Designing a minibinder against the Treponema UPF0178 protein DYE49_07520

Target sequence, possibly one domain of the protein: MNETKIWVDADNCPQAVREVILNKAKSFGLKVTYAANRIIPFAFEDPLFTMHVCPETAGAADDYIVSQATEDDIVITKDIPLAQRLIDRKITVINDRGTVFDQKKIQYMMEERELSMQMAALGLKKGAGWSVFGKKELAAFSKTFCNILYQKGYKTPVL

Starting 65-residue minibinder: GPEEFEIEQVTVEPGMTVDELEDLHDFVIAQIRDFLKTGRPMTPSERASFNSNLDAIEKVYLAKQ

Backbone model:
Amino acid sequence: MNETKIWVDADNCPQAVREVILNKAKSFGLKVTYAANRIIPFAFEDPLFTMHVCPETAGAADDYIVSQATEDDIVITKDIPLAQRLIDRKITVINDRGTVFDQKKIQYMMEERELSMQMAALGLKKGAGWSVFGKKELAAFSKTFCNILYQKGYKTPVL
Amino acid sequence: GPEEFEIEQVTVEPGMTVDELEDLHDFVIAQIRDFLKTGRPMTPSERASFNSNLDAIEKVYLAKQ
């Protein structure tokens, strides 16, 4: 069994979520890689944390993560096409709100996206406030991330 | 009218919890999905009714953030 590595699709990941990831990863001595089309700073330095800057071409960060991640790893992203590619390879994928992707959740989220497009075409308001990231969403992410690490055998922090 | 779609107006109170507001939002979304099944264009009155529900929920939701 290989050690878990953590891959972050960092272009759209909230700072608070990234900090939870780094703190937990440091606690367990786990590698973290940010993938983005620009430098996304770490809240603190660690030899296990790597920033991978990708070209600005469409899908470059996605392609990189798919090429590197294994079944032992965790990927954090909200990008549905990336999540689909990863779950097809049996890789654990979670979003910034603590949703663990599976085929049912991808289908639901695609239907919600389609509904949002249909609502916009009808002149209905999108409800931008429902996308606001707050304390509830961070707590849900933290709980899910910790539970996944626990299930993978990371129960007692090294520090 | 013969092509009217009944839109139930929601009552939104400032004291509602985030979970209650999410339930109301889900209810409004379900009505919109039911409308979409009709396949016909939405009237200005129907659009205003749906937007009134969405705005009322969002206003209280944002006040809690």
């Amino acid at each position: 069994m290989n050690e878990t590595k953590i891959w972050v699709d960092a272009d759209n990941c909230p700072q608070a979520v990234r900090e939870v990831i780094l703190n937990k990863a440091k606690s367990f001595g786990l590698k973290v890689t940010y993938a983005a089309n620009r430098i996304i700073p770490f809240a603190f330095e660690d030899p296990l944390f790597t920033m991978h800057v990708c070209p600005e071409t469409a899908g470059a960060a996605d392609d990189y993560i798919v090429s590197q991640a294994t079944e032992d790893d965790i990927v954090i992203t909200k990008d549905i096409p990336l999540a689909q590619r990863l779950i097809d390879r049996k890789i654990t994928v979670i979003n910034d709100r603590g949703t663990v992707f599976d085929q049912k959740k991808i289908q639901y989220m695609m239907e919600e996206r389609e509904l949002s497009m249909q609502m916009a075409a009808l002149g209905l308001k999108k409800g931008a406030g429902w996308s606001v990231f707050g304390k509830k969403e961070l707590a849900a992410f933290s709980k899910t991330f910790c539970n996944i690490l626990y299930q993978k055998g990371y129960k007692t922090p090294v520090l | 009218g013969p092509e009217e779609f009944e839109i139930e107006q929601v009552t939104v109170e400032p004291g509602m919890t985030v979970d209650e507001l999410e339930d109301l939002h889900d209810f409004v979304i379900a009505q919109i999905r039911d409308f979409l099944k009709t396949g016909r264009p939405m009237t200005p009155s129907e659009r205003a009714s749906f937007n009134s529900n969405l705005d009322a929920i969002e206003k209280v939701y944002l006040a809690k953030q």

The site runs from a target helix bearing Leu115, Met119 and Leu122 through a glycine-rich loop containing Leu124 and Trp130 to Lys136 in the next helix. Two binder helices and their connecting loop face it. All structures and outcomes here are a model's predictions, plausible but untested by experiment. Each design makes replacements in the reference, the best binder so far.

1. Is changing leucine 21 to glutamine, leucine 54 to phenylalanine and aspartate 55 to asparagine neutral for binding? No, it is predicted to be very detrimental. No reliable pose emerges. Asparagine lacks the charge that paired Asp55 with target Lys125, and the leucines, which only graze the target, may support the binder's fold.

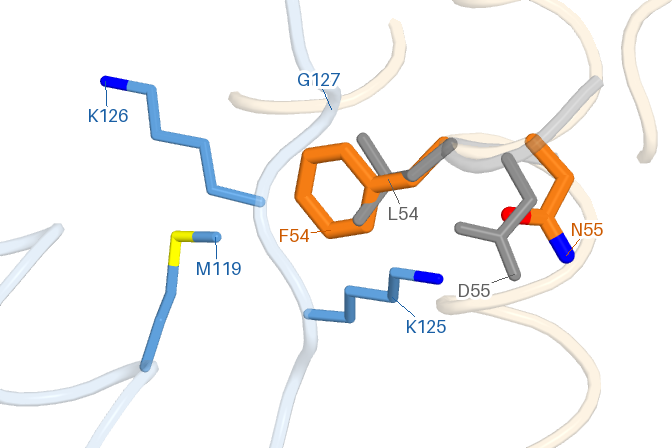
Leucine 54 to phenylalanine and aspartate 55 to asparagine near target Met119 and Lys125, with old side chains gray, new ones orange and target residues blue. The close-ups each come from a single predicted structure, whose polar contacts are dashed; the text goes by what most predictions agree on, which may be fewer bonds.

2. How would you rate leucine 21 to asparagine with arginine 33 to glycine for affinity? Strongly negative, the model predicts. It cannot place the binder confidently. Glycine has no side chain to pair with target Glu112 or cover Leu115, and both new residues tend to weaken helices.

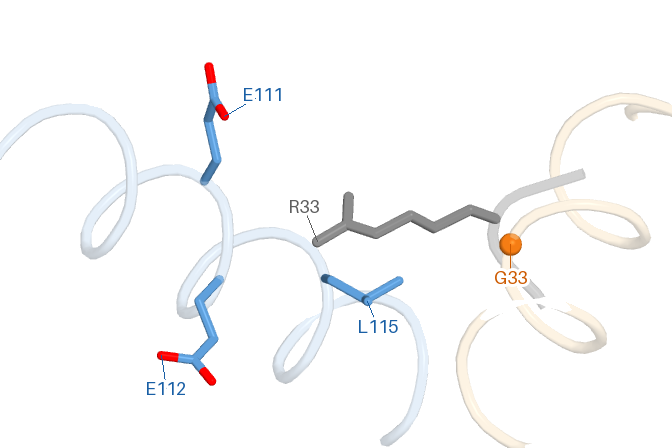
Arginine 33 to glycine, with target Glu111, Glu112 and Leu115.

3. Could you say whether leucine 36 to isoleucine, arginine 47 to glutamine and phenylalanine 50 to leucine favor binding? Yes, they are predicted to, and this becomes the reference. Ile36 adds target Leu122 to its Gln118 contact, Gln47 preserves the hydrogen bond to Leu122's backbone, and Leu50 still meets Leu124. Binder Phe35 also reaches Leu122, while Arg33 loses its salt bridge. Together the replacements may fit this hydrophobic patch more snugly.

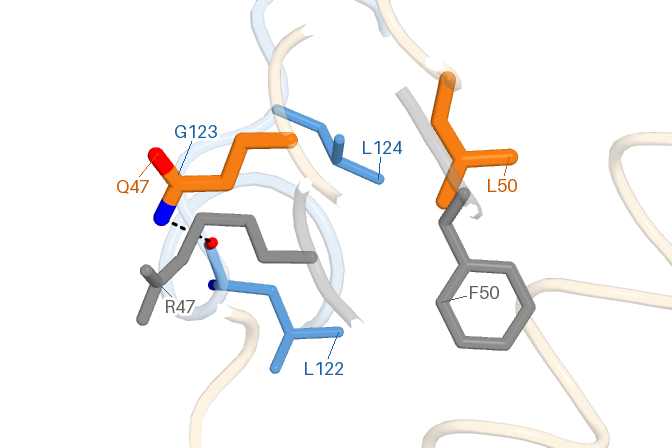
Arginine 47 to glutamine and phenylalanine 50 to leucine, with target Leu122, Gly123 and Leu124.

4. Do valine 18 to methionine and histidine 25 to tyrosine raise binding? They don't; they lower predicted binding. Tyr25 rests on target Trp130 as histidine did, but the pose moves, position 18 leaves target Lys136, and binder Leu54 and Asp55 lose target Lys126. The larger ring may not fit these surroundings.

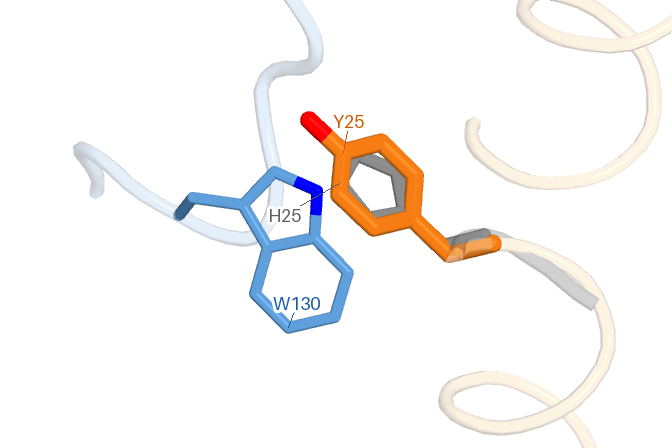
Histidine 25 to tyrosine beside target Trp130, with the old binder laid onto the new pose.

5. Would a design with glutamate 22 to leucine, histidine 25 to methionine and leucine 54 to lysine bind better or worse than the reference? Much worse, by prediction. No dependable pose is found. Leucine cannot keep Glu22's salt bridge to target Lys136, and Lys54 would bring a like charge toward target Lys126, perhaps repelling it.

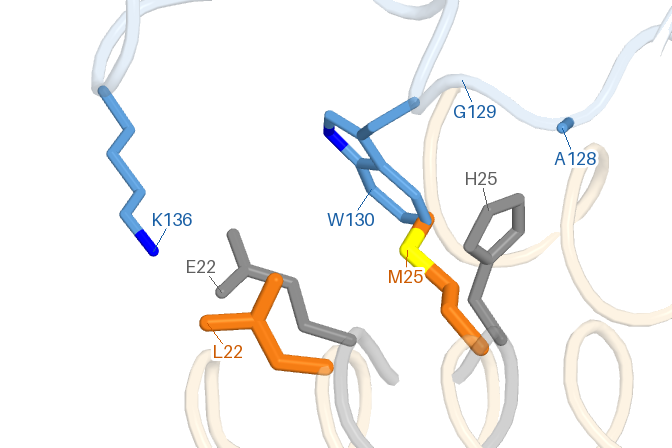
Histidine 25 to methionine and glutamate 22 to leucine, laid onto the earlier pose near target Trp130 and Lys136.

6. How do histidine 25 to tryptophan, isoleucine 29 to phenylalanine and asparagine 51 to glutamine rate as a modification to binding? Very harmful, in the model. The new rings touch more of the target, Trp25 adding Gly129 and Phe29 reaching Leu115 and Trp130. Yet the binder shifts, and its positions 42 and 51 lose target Leu124. The added bulk probably disturbs the fit.

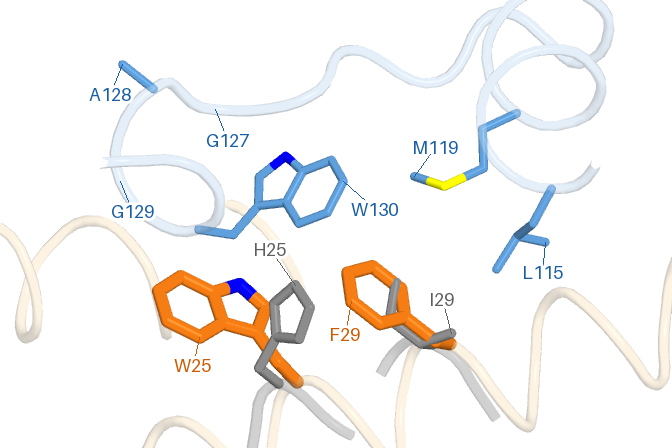
Isoleucine 29 to phenylalanine and histidine 25 to tryptophan, with target Leu115, Met119, Gly129 and Trp130.

7. Are aspartate 55 to glutamine, tyrosine 61 to alanine and glutamine 65 to glutamate neutral together? No, they are expected to weaken binding. Gln55 forfeits the salt bridge to target Lys126. Ala61 keeps target Trp130 but loses Val132 and the hydrogen bond to Glu137, while Glu65 gives up a bond to target Lys135's backbone. Any of these losses could contribute.

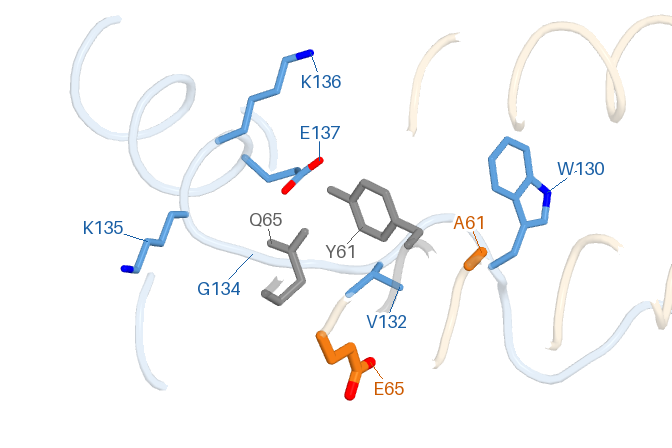
Tyrosine 61 to alanine and glutamine 65 to glutamate, with target Trp130, Val132, Lys135 and Glu137.

8. Are histidine 25 to serine, methionine 42 to phenylalanine and glutamate 58 to tyrosine positive, negative or null for affinity? Strongly negative, as computed. The binder's placement becomes uncertain. Serine offers target Trp130 little surface, phenylalanine is stiffer than the methionine lying on target Leu122 and Leu124, and tyrosine lacks the charge that attracted target Lys126.

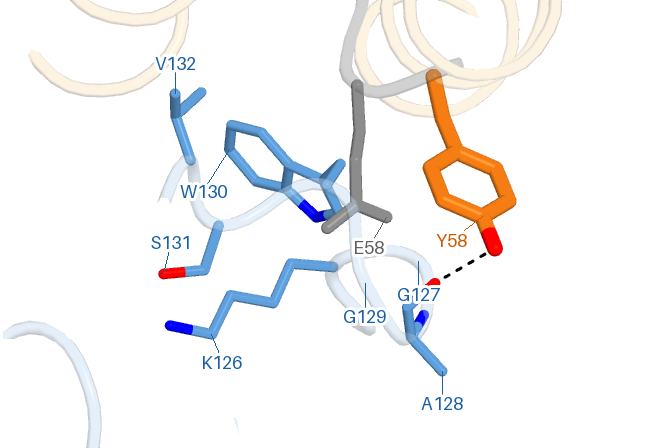
Glutamate 58 to tyrosine, with the target loop from Lys126 to Val132.

9. May I ask whether histidine 25 to tyrosine with leucine 62 to valine is favorable for binding? No, the prediction is unfavorable. Tyr25 stays on target Trp130, while position 62 moves from target Val132 to Gly129. As in design 4, contacts with target Lys126, Ala128 and Lys136 disappear, casting suspicion on the shared tyrosine.

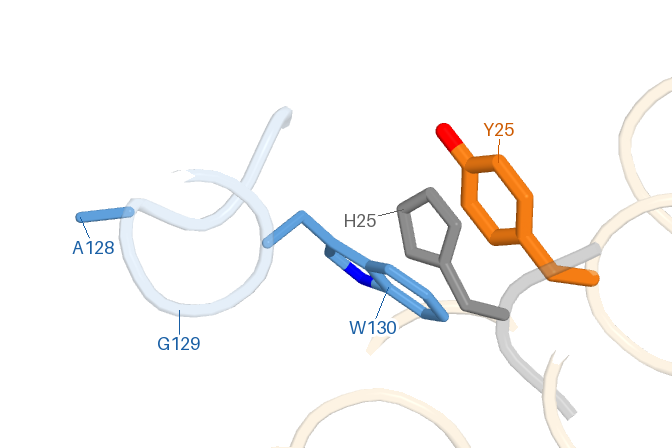
Histidine 25 to tyrosine, with target Ala128, Gly129 and Trp130.

10. Does combining valine 18 to methionine with leucine 62 to valine raise binding? It does in the model, giving a new reference. The positions keep their target partners, Lys136 and Val132 respectively, while binder Glu58 and Gln65 gain hydrogen bonds to target Ser131 and Glu137. Both replacements previously lost ground alongside Tyr25, suggesting that tyrosine was the difficulty in that background.

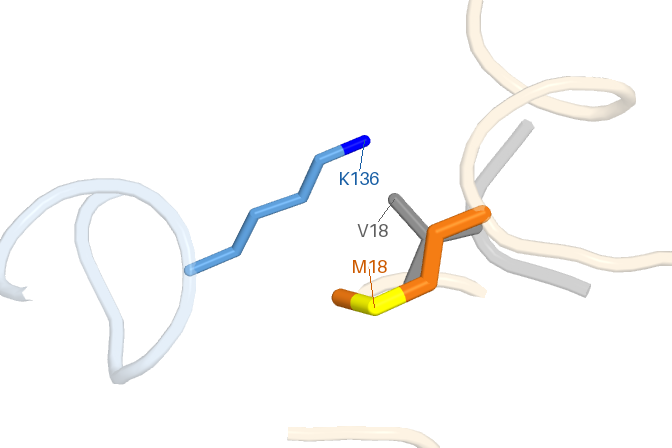
Valine 18 to methionine, with target Lys136.

11. Would glutamate 22 to asparagine, glutamate 58 to arginine and valine 62 to glutamate bind better or worse than the reference? Far worse, the model suggests. Asn22 trades the salt bridge with target Lys136 for a hydrogen bond to Trp130. Arg58 loses target Lys126, Ser131 and Val132, and Glu62 finds no lasting partner. Reversing the charge beside Lys126 is plausibly costly.

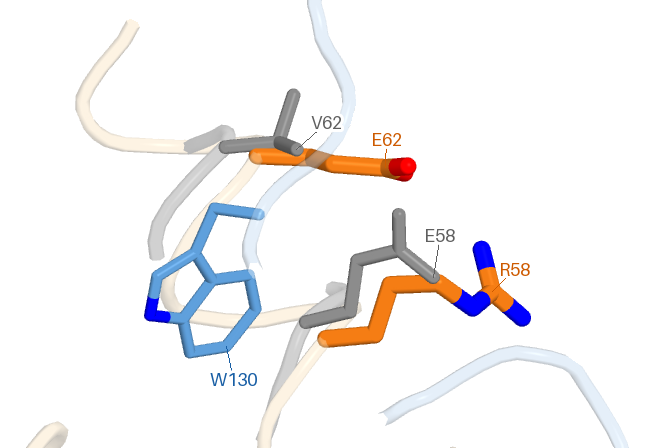
Glutamate 58 to arginine and valine 62 to glutamate near target Trp130, with the old binder laid onto the new pose.

12. How would you rate glutamate 22 to arginine, histidine 25 to tyrosine and asparagine 53 to glutamine for binding? Beneficial, by prediction, and the design becomes the reference. Arg22 abandons the salt bridge to target Lys136 but lies against Trp130 and removes a like charge near Glu137. Tyr25 now hydrogen-bonds to target Gly127's backbone while keeping Trp130, and position 53 still makes no steady contact. Tyrosine's value seems to depend on its neighbors, though no single replacement can take the credit.

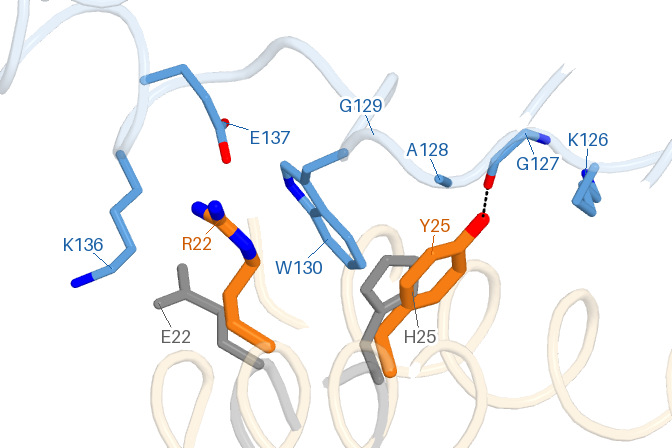
Histidine 25 to tyrosine and glutamate 22 to arginine, with target Gly127, Trp130, Lys136 and Glu137.

13. Is isoleucine 32 to threonine with leucine 54 to tyrosine a neutral change? No, it is predicted to harm binding greatly. The smaller, polar Thr32 keeps target Met119 but loses Leu124. Tyr54 reaches Met119 as well as target Lys126, yet binder Asp55 loses its salt bridge to that lysine, perhaps through crowding.

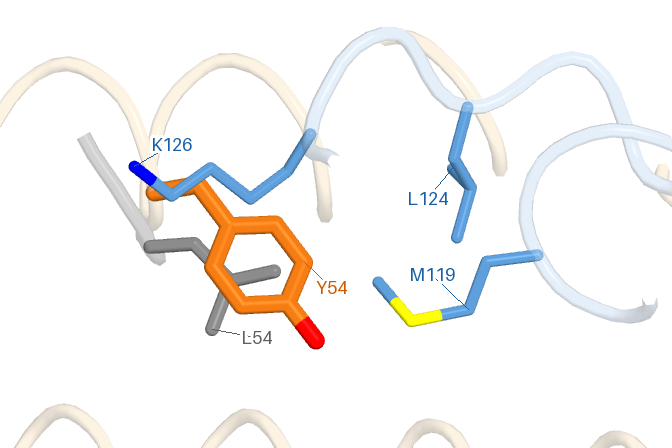
Leucine 54 to tyrosine, with target Met119, Leu124 and Lys126.

14. What do arginine 22 to glutamine, arginine 33 to lysine and leucine 54 to tyrosine do for affinity? The predicted effect is strongly negative. Gln22 leaves target Trp130, Lys33 preserves the contact with target Leu115, and Tyr54 again reaches target Met119. Binder Asn51 loses target Leu124. Every replacement of Leu54 so far accompanies a large decline, hinting at limited room, although none comes alone.

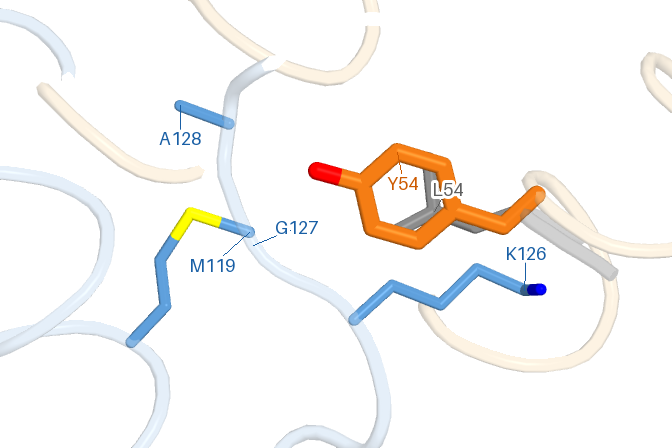
Leucine 54 to tyrosine, with target Met119, Lys126, Gly127 and Ala128.

15. Could you tell me whether methionine 18 to leucine, asparagine 51 to lysine and isoleucine 57 to phenylalanine favor binding? No, they are computed to be highly unfavorable. The model settles on no convincing pose. Lysine replaces a compact amide bonded to target Lys125's backbone, and phenylalanine may crowd target Trp130, where isoleucine fitted.

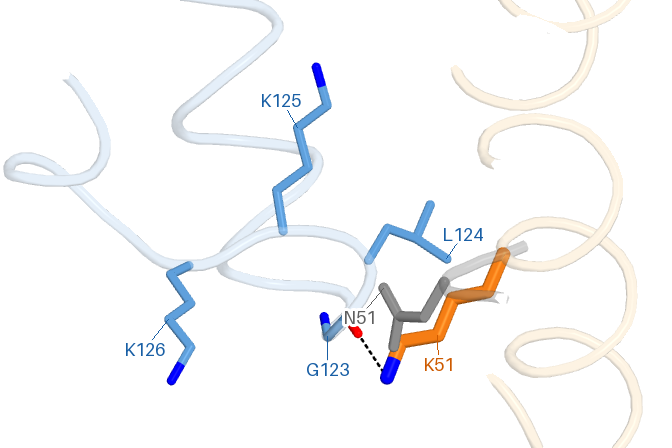
Asparagine 51 to lysine, with target Gly123 through Lys126.

16. Do methionine 42 to lysine, leucine 50 to tryptophan and tyrosine 61 to phenylalanine raise binding? They don't; predicted binding falls sharply. Lys42 loses target Leu124, which bulky Trp50 still touches, and Phe61 lacks the hydroxyl that bonded to target Glu137. The binder moves, and its Tyr25 loses the bond to target Gly127. Charge and bulk may both suit the leucine patch poorly.

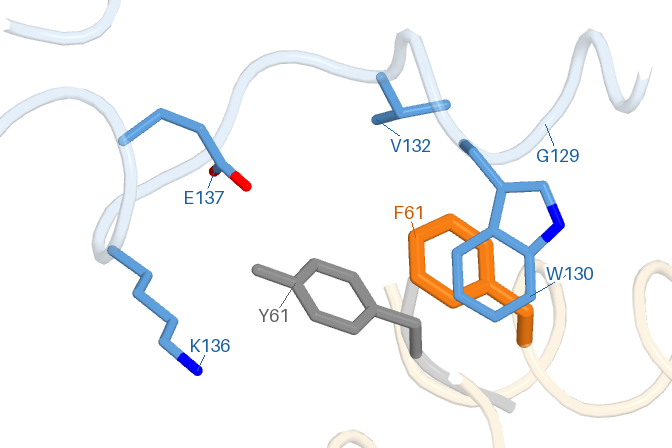
Tyrosine 61 to phenylalanine, with target Gly129, Trp130, Val132 and Glu137.

17. Would methionine 42 to isoleucine, asparagine 51 to histidine and glutamate 58 to phenylalanine bind better or worse than the reference? Much worse, according to the model. No pose is trustworthy. Phenylalanine cannot reproduce Glu58's salt bridge to target Lys126 or hydrogen bond to Ser131, and the other replacements reshape the surface facing target Leu124.

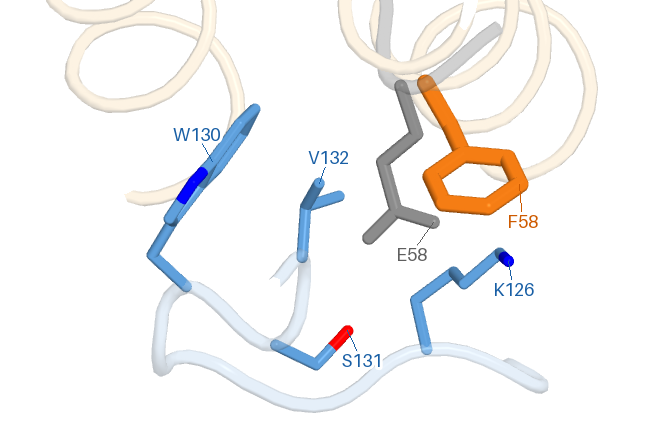
Glutamate 58 to phenylalanine, laid onto the earlier pose with target Lys126, Trp130, Ser131 and Val132.

The best overall is design 12, which includes the replacements from designs 3 and 10: GPEEFEIEQVTVEPGMTMDELRDLYDFVIAQIRDFIKTGRPMTPSEQASLNSQLDAIEKVYVAKQ

It is predicted to bind far better than the starting binder, with a confidently modelled interface.

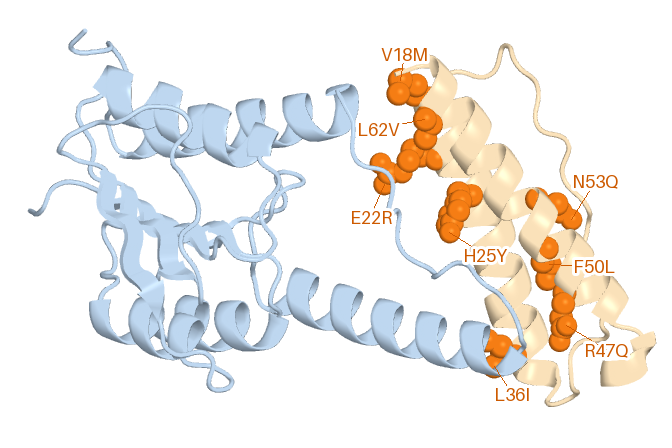
The final complex, with the target pale blue, the binder pale orange and side chains that differ from the start as orange spheres.

What, then, does this target want? The predictions favor moderately sized hydrophobic side chains over its Met119, Leu122 and Leu124, supplied by binder Ile29, Ile32, Ile36, Met42 and Leu50, with Phe35 alongside. They favor amides at binder positions 47 and 51 to bond to the target backbone, and Leu54 with acidic Asp55 and Glu58 around target Lys126.

Target Trp130 is best enclosed by binder Arg22, Tyr25, Ile57 and Tyr61, with Tyr25 favored only in the design that also brings Arg22 and Gln53. Further along, binder Val62 meets target Val132, Met18 and Asp19 engage Lys136, and Tyr61 and Gln65 hydrogen-bond to Glu137.

Because replacements come in groups, the cautions are inferences. The predictions discourage rings at binder positions 29 and 54, losing the acids at 55 and 58, replacing Met42 or Asn51, and removing Tyr61's hydroxyl. They also warn against adding bulk for extra contacts when it displaces the target loop from its existing partners.